Client: The target is a bacterial HicB-like antitoxin domain-containing protein.

Target sequence: MVASDKSYPRLTFTVQIFREGKLFVAYNPELDVSSCGSTLEKAKINIQDAIRGFLKSATKMGTLGGILEEAGYLYRRNHWVDPELVALDRMSVSV

Starting nanobody, numbered sequentially like the target: EVQLVESGGGLVQTGGSLRLSCTASGSISSFFLMGWYRQVPGTQYELVAGIYRSGRIDYEDSVKGRFTISRDNAKNTLYLQMNSLKPEDTGMYYCAGLGPSSLEPSWGQGTQVTVSS

Co-folded model of the target and the binder:
């Protein structure tokens, strides 16, 4: 077995982080995964770990492909292509 | 922390039918995937039928047309209707669920299905 190779895809994902009280809450919309931390840096690390764990579980269940397709990833020419993120905006309206 | 409990397994003759049920201790609508897996001793688990949060369904080729997966979110229950059973369908059947916030899948204890000639 080649020790440096893993069968897991390398994925790019979106992270949205909001402050909620004394915590930073990180959310990934592609997989609907969330995590939190006491600092911004910890929240970033924690959401990465959570996504890695989720994908590892999906792999063990033999459903990684189906899960990624449900999340909007596409399998093309032997690799996964991210959902097309075209904009992130903060907008206002008067009510 | 969602617990899954299977029922409905048993002994049936070739050509018979069984309905498996999997009752969850919590809401199943939050699972990204729920499915039925089977294992013949000494082999890996294989997905027999899966239903995704969107309602998309996958079946293993050998059961397509004979097995039907369904869910009832109000009862937190997943079903597998197994018709036209064959001896090759014999095995331990497990209910499993994977949610977006779970690092580990939830698995039931399994229910034995035995199809006699």
């Amino acid at each position: 077995m080649v020790a440096s190779d893993k069968s897991y895809p390398r994925l790019t994902f979106t992270v949205q982080i909001f402050r909620e009280g004394k915590l930073f809450v990180a959310y990934n919309p592609e997989l609907d995964v969330s995590s939190c931390g006491s600092t911004l840096e910890k929240a970033k690390i924690n959401i990465q770990d959570a996504i890695r764990g989720f994908l590892k579980s999906a792999t063990k269940m033999g459903t990684l492909g189906g899960i990624l397709e449900e999340a909007g990833y596409l399998y093309r020419r032997n690799h996964w292509v991210d959902p097309e993120l075209v904009a992130l905006d903060r907008m206002s309206v008067s009510v | 922390e969602v617990q899954l409990v299977e029922s409905g397994g048993g002994l049936v003759q070739t050509g018979g039918s069984l309905r498996l049920s999997c009752t969850a201790s919590g809401s199943i609508s939050s699972f990204f995937l729920m499915g039925w897996y089977r294992q013949v001793p000494g082999t890996q688990y294989e997905l027999v039928a899966g239903i995704y949060r969107s309602g998309r369904i996958d079946y293993e080729d050998s059961v397509k047309g004979r097995f039907t997966i369904s869910r009832d979110n109000a009862k937190n229950t997943l079903y597998l209707q197994m018709n036209s059973l064959k001896p090759e369908d014999t095995g331990m059947y497990y209910c499993a669920g994977l949610g977006p916030s779970s690092l580990e899948p939830s698995w039931g204890q399994g229910t034995q299905v035995t199809v006699s000639s």

Consultant: Every structure and outcome here is a computed prediction, untested by experiment.

Client: Do the mutations Y52M and P100H disrupt the binder's association with the target?

Consultant: Yes, predicted association is severely disrupted. The binder's Tyr52, in CDR2, lies against the target's helical Gly66, Ile67 and Glu70, while its Pro100, in CDR3, touches target Asp32. Methionine may fit that helix less well than a flat ring, but no reliable complex emerges to separate the two effects. The starting design stays.

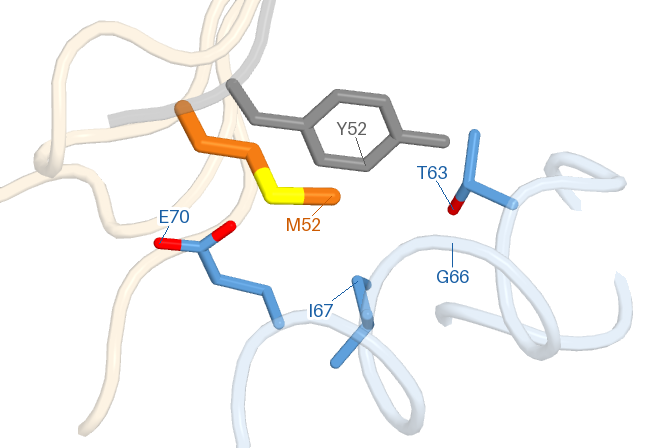
Y52M near target Thr63, Gly66, Ile67 and Glu70, with the old side chain gray, the new one orange and target residues blue. Dashes in these pictures mark polar contacts in a single prediction; some don't hold up in repeat predictions, and the text doesn't count them.

Client: Hypothetically, would F32I with Y52Q make binding worse or better?

Consultant: Far worse, by prediction. The binder's Phe32, in CDR1, nestles among target Leu31, Phe54, Ile67, Glu70 and Ala71, a largely hydrophobic patch. Removing both its ring and Tyr52's probably sacrifices much nonpolar contact, though the candidate's placement is uncertain.

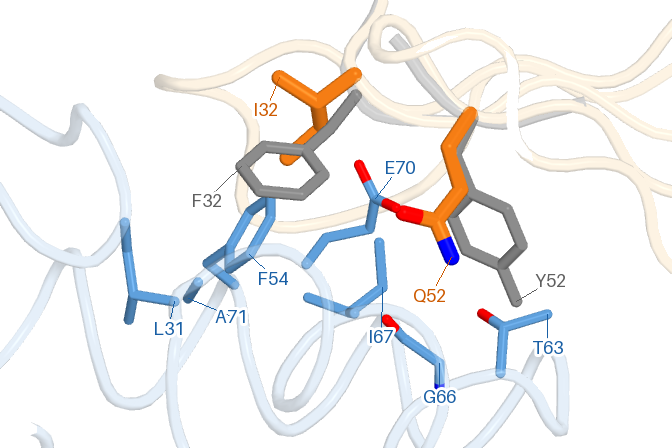
F32I and Y52Q overlaid on the earlier pose, near target Leu31, Phe54, Gly66, Ile67 and Glu70.

Client: Say we engineered in R53G, R56S and D58T. Gain, loss, or no real change?

Consultant: A large predicted loss. In CDR2, the binder's Arg53 forms a salt bridge with target Asp32, and its Arg56 pairs with Glu70 and hydrogen-bonds to Gly66's backbone. Binder Asp58 has no lasting contact. No dependable pose results, plausibly because those target acids lose their positive partners.

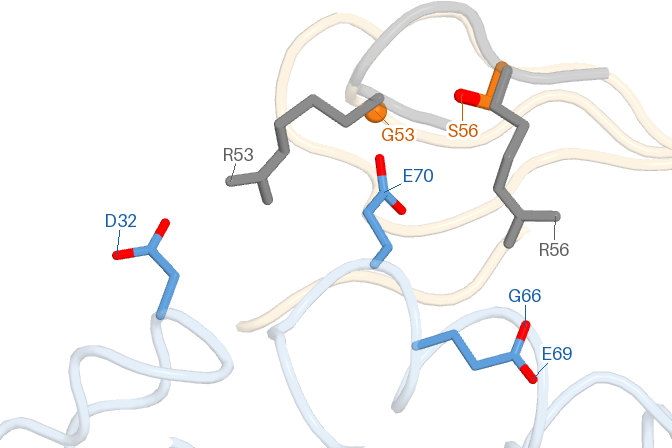
R56S and R53G near target Asp32, Gly66, Glu69 and Glu70.

Client: Is binding preserved in the L98H, L103V variant?

Consultant: Preserved and improved, the prediction says. In CDR3, His98 retains leucine's contacts with target Phe54, Ser57, Ala58 and Met61, reaches Ile67 and hydrogen-bonds to Thr63. The binder's Val103 still touches target Ala50 and Gly53 but gives up a backbone hydrogen bond to Ser57. Histidine's added contacts may help, though either mutation could be responsible. Both enter the best design so far.

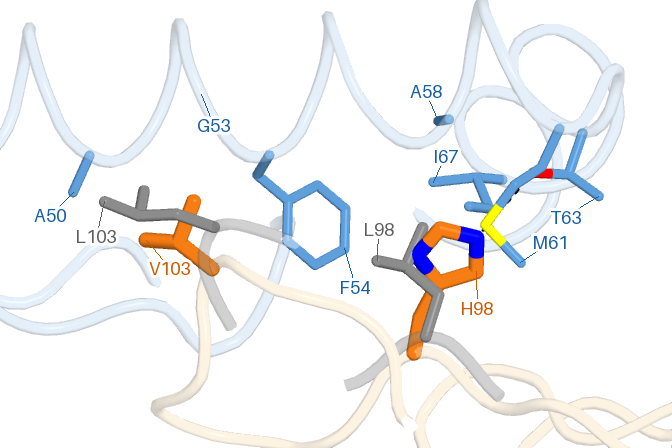
L98H and L103V near target Ala50, Gly53, Phe54, Met61, Thr63 and Ile67.

Client: Give me a call on L33F with S101Y: keep, cut, or indifferent?

Consultant: Indifferent; predicted binding is about flat, so neither is adopted. The binder's Phe33 keeps leucine's contact with target Thr63 but loses Ile67. Its Tyr101 makes the same backbone hydrogen bond to target Asp32 as serine, an interaction needing no particular side chain. Binder Phe32 sheds some packing while framework Tyr37 regains a hydrogen bond to target Met61's backbone, so the shifts may cancel.

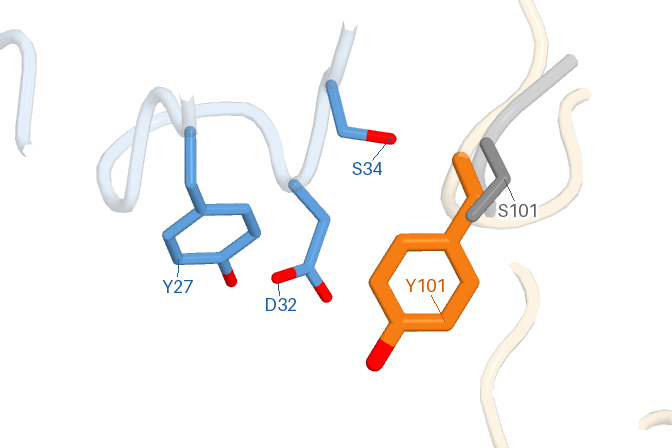
S101Y near target Tyr27, Asp32 and Ser34.

Client: Do H98L, G99D and P105A disrupt association?

Consultant: No, predicted association is promoted. The restored Leu98 sits against target Phe54, Ala58, Met61 and Ile67, suitably hydrophobic company, so histidine's bond to Thr63 appears dispensable. The binder's Asp99, like glycine, only grazes target Phe54, and its Ala105 keeps Met61 while losing Ser57. Elsewhere, binder Phe32 gains contact with target Phe54, and Pro100 with Asp32. The loop may settle better, but no single mutation can be credited. This becomes the best design so far.

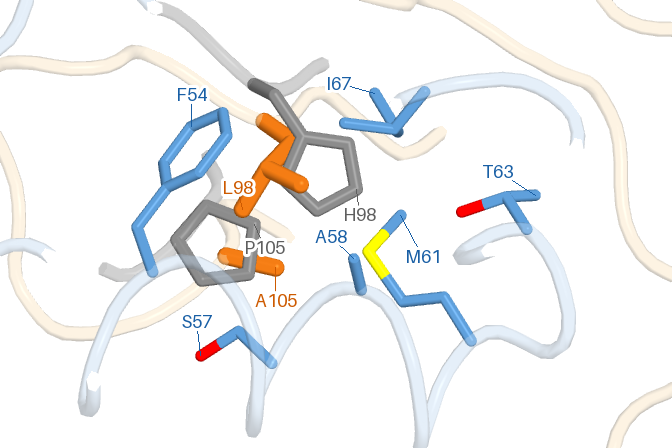
H98L and P105A near target Phe54, Ser57, Ala58, Met61, Thr63 and Ile67.

Client: Would Y52P with A105T hypothetically make binding worse or better?

Consultant: Much worse in the model, with no trustworthy pose. Proline removes the ring covering target Gly66, Ile67 and Glu70 and could distort CDR2. Threonine also puts a branched, polar group where alanine meets target Met61.

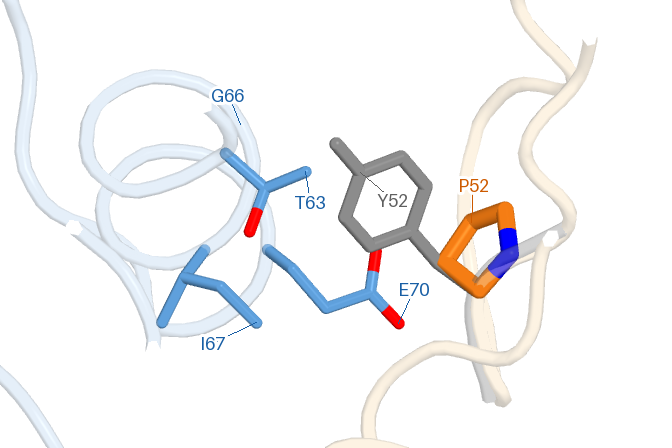
Y52P overlaid on the earlier pose, near target Thr63, Gly66, Ile67 and Glu70.

Client: Say we introduced F32L and A96L. Gain, loss, or no real change?

Consultant: A large predicted loss. The binder's Leu32 holds target Phe54, Ile67 and Glu70 but misses Leu31 and Ala71, suggesting it underfills the patch. Its Leu96 presses against target Met61, which alanine only brushed, and binder Trp107 joins in. However, the binder's Leu98 and Ala105 lose Met61, so the extra bulk may just displace existing contacts.

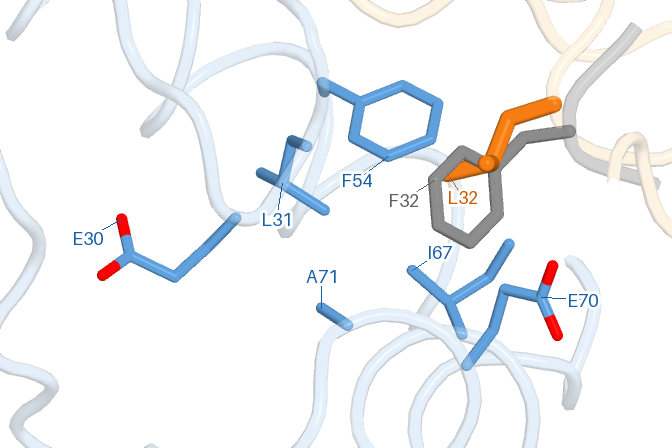
F32L near target Leu31, Phe54, Ile67, Glu70 and Ala71.

Client: Is binding preserved with F32I and V103F?

Consultant: No, predicted binding is reduced. Of phenylalanine's partners, the binder's Ile32 retains only target Phe54 and Ile67. Its Phe103 adds contact with target Ala50 and keeps the backbone bond to Ser57 that valine makes in the best design so far. Binder Arg56 loses its bonds to target Gly66 and Glu70, hinting that poorer packing also unsettles CDR2.

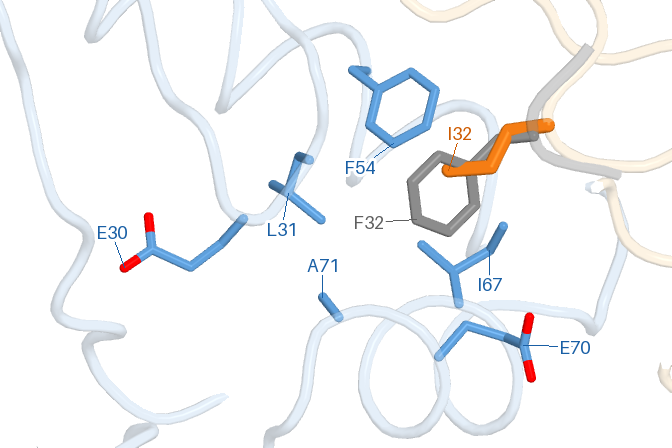
F32I near target Leu31, Phe54, Ile67, Glu70 and Ala71.

Client: Your call on F32E, R56F and D99T: keep, cut, or indifferent?

Consultant: Cut; predicted binding worsens sharply. Glutamate brings negative charge to the hydrophobic patch beside target Glu70, while phenylalanine cannot replace Arg56's salt bridges to target Glu69 and Glu70. Binder Asp99 has little contact to lose. The charge mismatch is a plausible cause, though there is no credible complex to inspect.

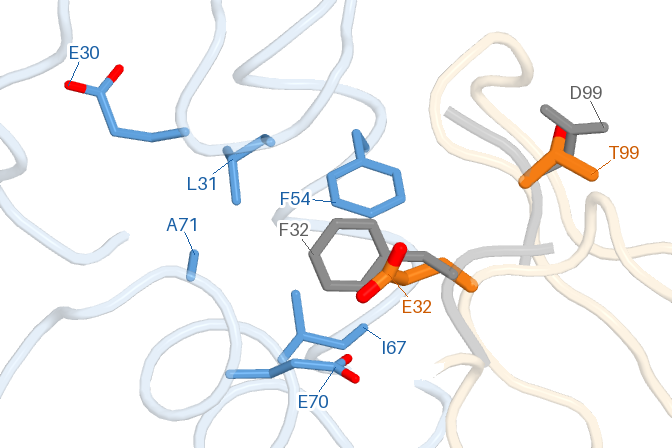
F32E and D99T, with target Leu31, Phe54, Ile67, Glu70 and Ala71.

Client: Do F32W and Y52N disrupt association?

Consultant: Yes, severely in the prediction, leaving the binder without a convincing position. Tryptophan stays aromatic but may be too large for the space between target Leu31, Phe54 and Ile67. Asparagine offers much less surface than tyrosine to the target helix at Gly66. Either could account for it.

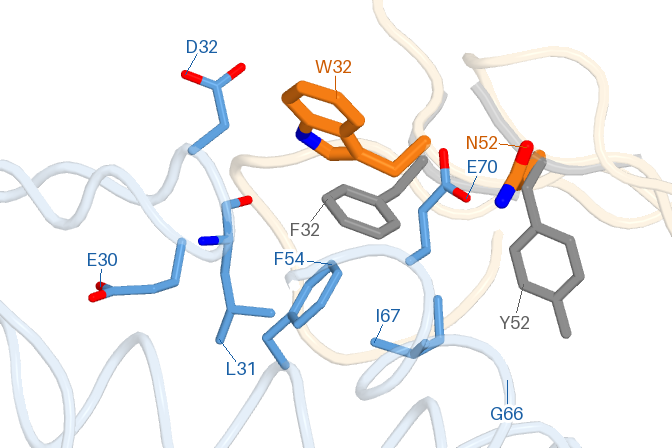
F32W and Y52N overlaid on the earlier pose, near target Leu31, Phe54, Gly66, Ile67 and Glu70.

Client: Hypothetically, is the binder worse or better with S54N and G97Y?

Consultant: Far worse, as computed. The binder's Ser54 hydrogen-bonds to target Glu70 through both backbone and side chain, a geometry asparagine may not match. Binder Gly97 has no steady target contact, but tyrosine there could crowd the base of CDR3. Without a reliable pose, both ideas remain conjecture.

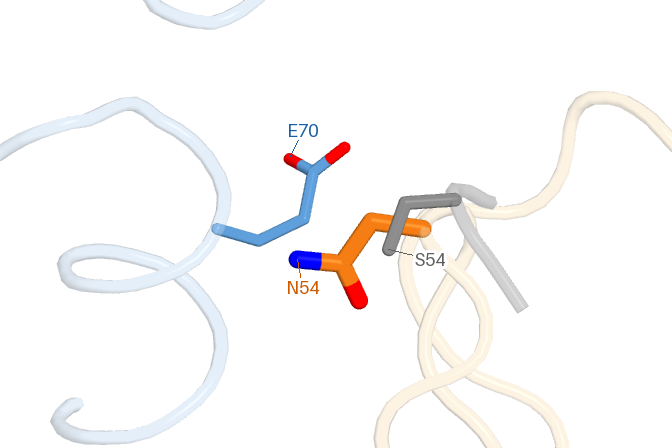
S54N near target Glu70.

Client: Say we engineered in Y52N and V103M. Gain, loss, or no real change?

Consultant: A heavy predicted loss, with no well-defined complex. The binder's Val103 bonds to target Ser57 through its backbone, which methionine could in principle also do. That points toward the missing tyrosine ring over target Gly66 and Ile67, although Y52N is not isolated here.

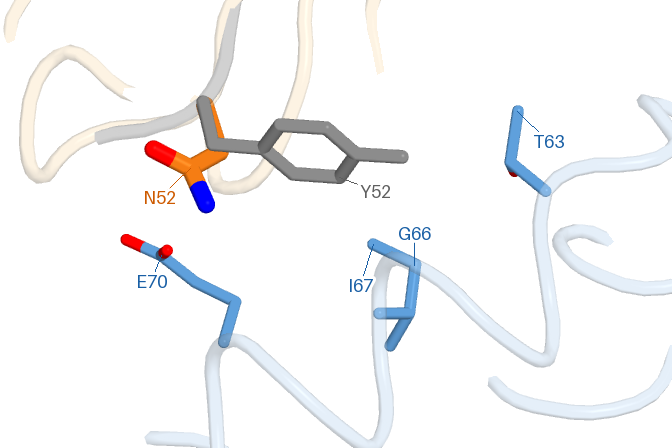
Y52N overlaid on the earlier pose, near target Thr63, Gly66, Ile67 and Glu70.

Client: Is binding preserved in the R53M, L98Y variant?

Consultant: No, it's predicted to fall greatly. Methionine cannot form Arg53's salt bridge with target Asp32. Tyrosine may overfill the space among target Phe54, Ala58, Met61 and Ile67, which accommodates the smaller leucine and histidine. The modelled arrangement is too uncertain to say which matters more.

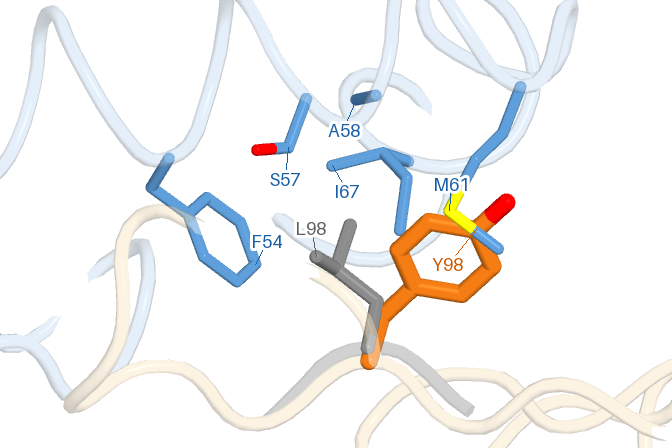
L98Y overlaid on the earlier pose, near target Phe54, Ser57, Ala58, Met61 and Ile67.

Client: Keep, cut, or indifferent on S54G, L98P and P100N?

Consultant: Cut; modelled binding worsens greatly. The binder's Gly54 loses serine's hydrogen bonds to target Glu70, and its Pro98 falls short of Ile67. Its Asn100 gains hydrogen bonds to the backbone of target Leu31 and Asp32, but surrenders proline's packing against Asp32 and Val33. The new bonds apparently do not make up for those losses.

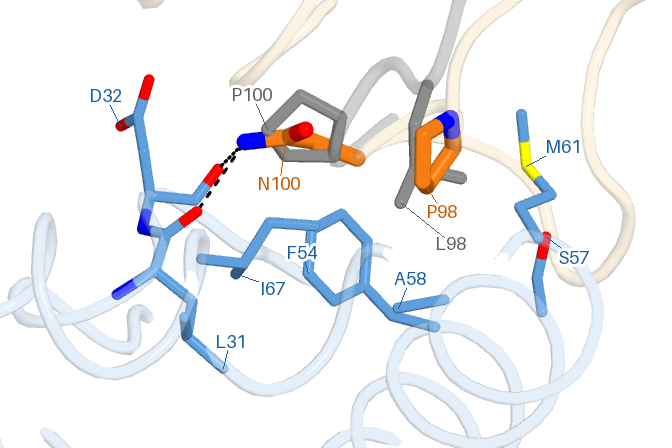
L98P and P100N near target Leu31, Asp32, Phe54, Ala58, Met61 and Ile67.

Client: Do D99R, P100K and V103T disrupt association?

Consultant: Yes, predicted association suffers badly. The binder's Arg99 only skims target Phe54, as aspartate did. Its Lys100 gains a salt bridge with target Asp32 but loses Val33 and Phe54, while its Thr103 keeps the Ser57 bond and adds Ala50 and Gly53. Binder Arg56 also loses its salt bridge to target Glu70. Proline's compact, rigid ring may be worth more here than another charge pair.

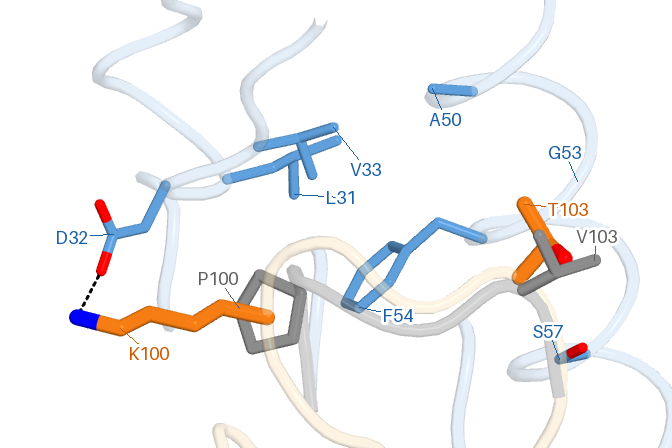
P100K and V103T near target Asp32, Val33, Ala50, Gly53, Phe54 and Ser57.

Client: Would F32Y, R53G and V103E hypothetically make binding worse or better?

Consultant: Far worse, according to the model. The binder's Tyr32 keeps most of phenylalanine's packing and adds hydrogen bonds to the backbone of target Glu30 and Ala71. Its Gly53 forfeits the salt bridge to target Asp32, and its Glu103 retains the backbone bond to Ser57. Losing a positive charge and adding a negative one may suit this acidic surface poorly, so tyrosine's own effect is unresolved.

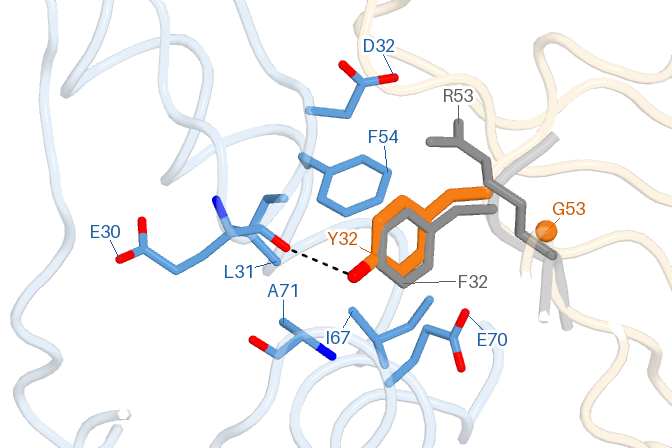
F32Y and R53G near target Glu30, Leu31, Asp32, Phe54, Ile67, Glu70 and Ala71.

Client: Say we made S30R and V103G. Gain, loss, or no real change?

Consultant: A predicted gain. Neither serine nor arginine at binder position 30, in CDR1, touches the target steadily, and the binder's Gly103 keeps valine's backbone bond to target Ser57. The contacts therefore don't explain the improvement. Long-range attraction to the target's acids or a more relaxed CDR3 is possible. Both mutations join the best design so far.

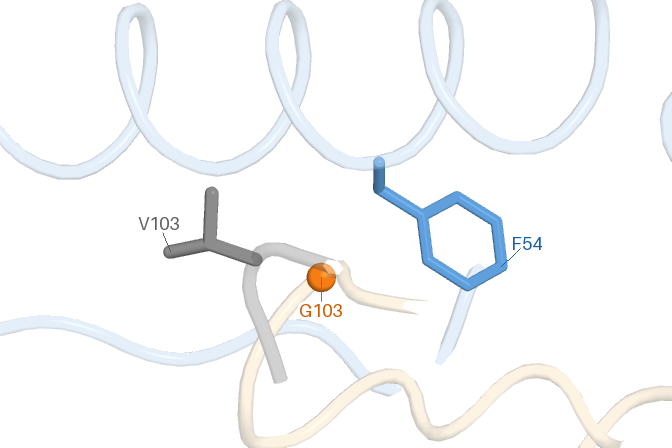
V103G near target Phe54.

Client: Is binding preserved with L33I, Y52H and G103I?

Consultant: No, predicted binding is greatly reduced. The binder's Ile33 keeps leucine's contacts with target Thr63 and Ile67, and its Ile103 keeps the Ser57 bond while adding Gly53. Its His52 covers target Gly66 and Ile67 but no longer reaches Glu70, and nearby binder Ser54 loses its backbone bond to that glutamate. The smaller ring may support CDR2 less well.

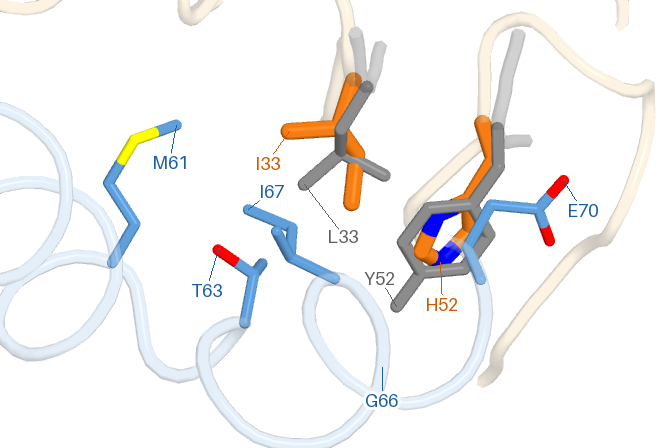
Y52H and L33I near target Met61, Thr63, Gly66, Ile67 and Glu70.

Client: Which design is best overall?

Consultant: The one carrying S30R, G99D, L103G and P105A, with Leu98 restored. It is predicted to bind far better than the start, with moderate confidence in the interface.

Its sequence: EVQLVESGGGLVQTGGSLRLSCTASGSISRFFLMGWYRQVPGTQYELVAGIYRSGRIDYEDSVKGRFTISRDNAKNTLYLQMNSLKPEDTGMYYCAGLDPSSGEASWGQGTQVTVSS

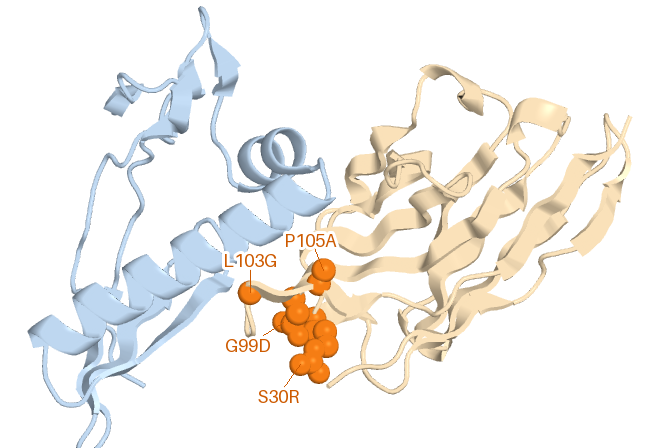
The whole final complex, with the target pale blue, the binder pale orange and side chains that differ from the start as orange spheres.

Client: What does this target want from a binder?

Consultant: The predictions favor hydrophobic side chains of well-matched size, bordered by partners for the target's acids. On the binder, that means Phe32 in the patch around target Leu31, Phe54 and Ile67, and Tyr52 across Gly66, Ile67 and Glu70. It also means a medium-sized residue such as Leu98 among target Phe54, Ala58 and Met61, and compact Pro100 against Asp32, Val33 and Phe54. Binder Leu33 and Tyr37 add support at target Thr63 and Met61.

For the polar contacts, they favor binder Arg53 facing target Asp32, Arg56 facing Glu69 and Glu70, and Ser54 hydrogen-bonding to Glu70. Binder position 103 reaches target Ser57 through its backbone, so glycine suffices, and alanine serves at 105.

The predictions argue against replacing the binder's Phe32 or Tyr52, removing its CDR2 arginines, adding bulk at its positions 96 and 97, or trading snug packing for extra polar bonds. Because every candidate combines mutations, these preferences are inferences from the overall pattern.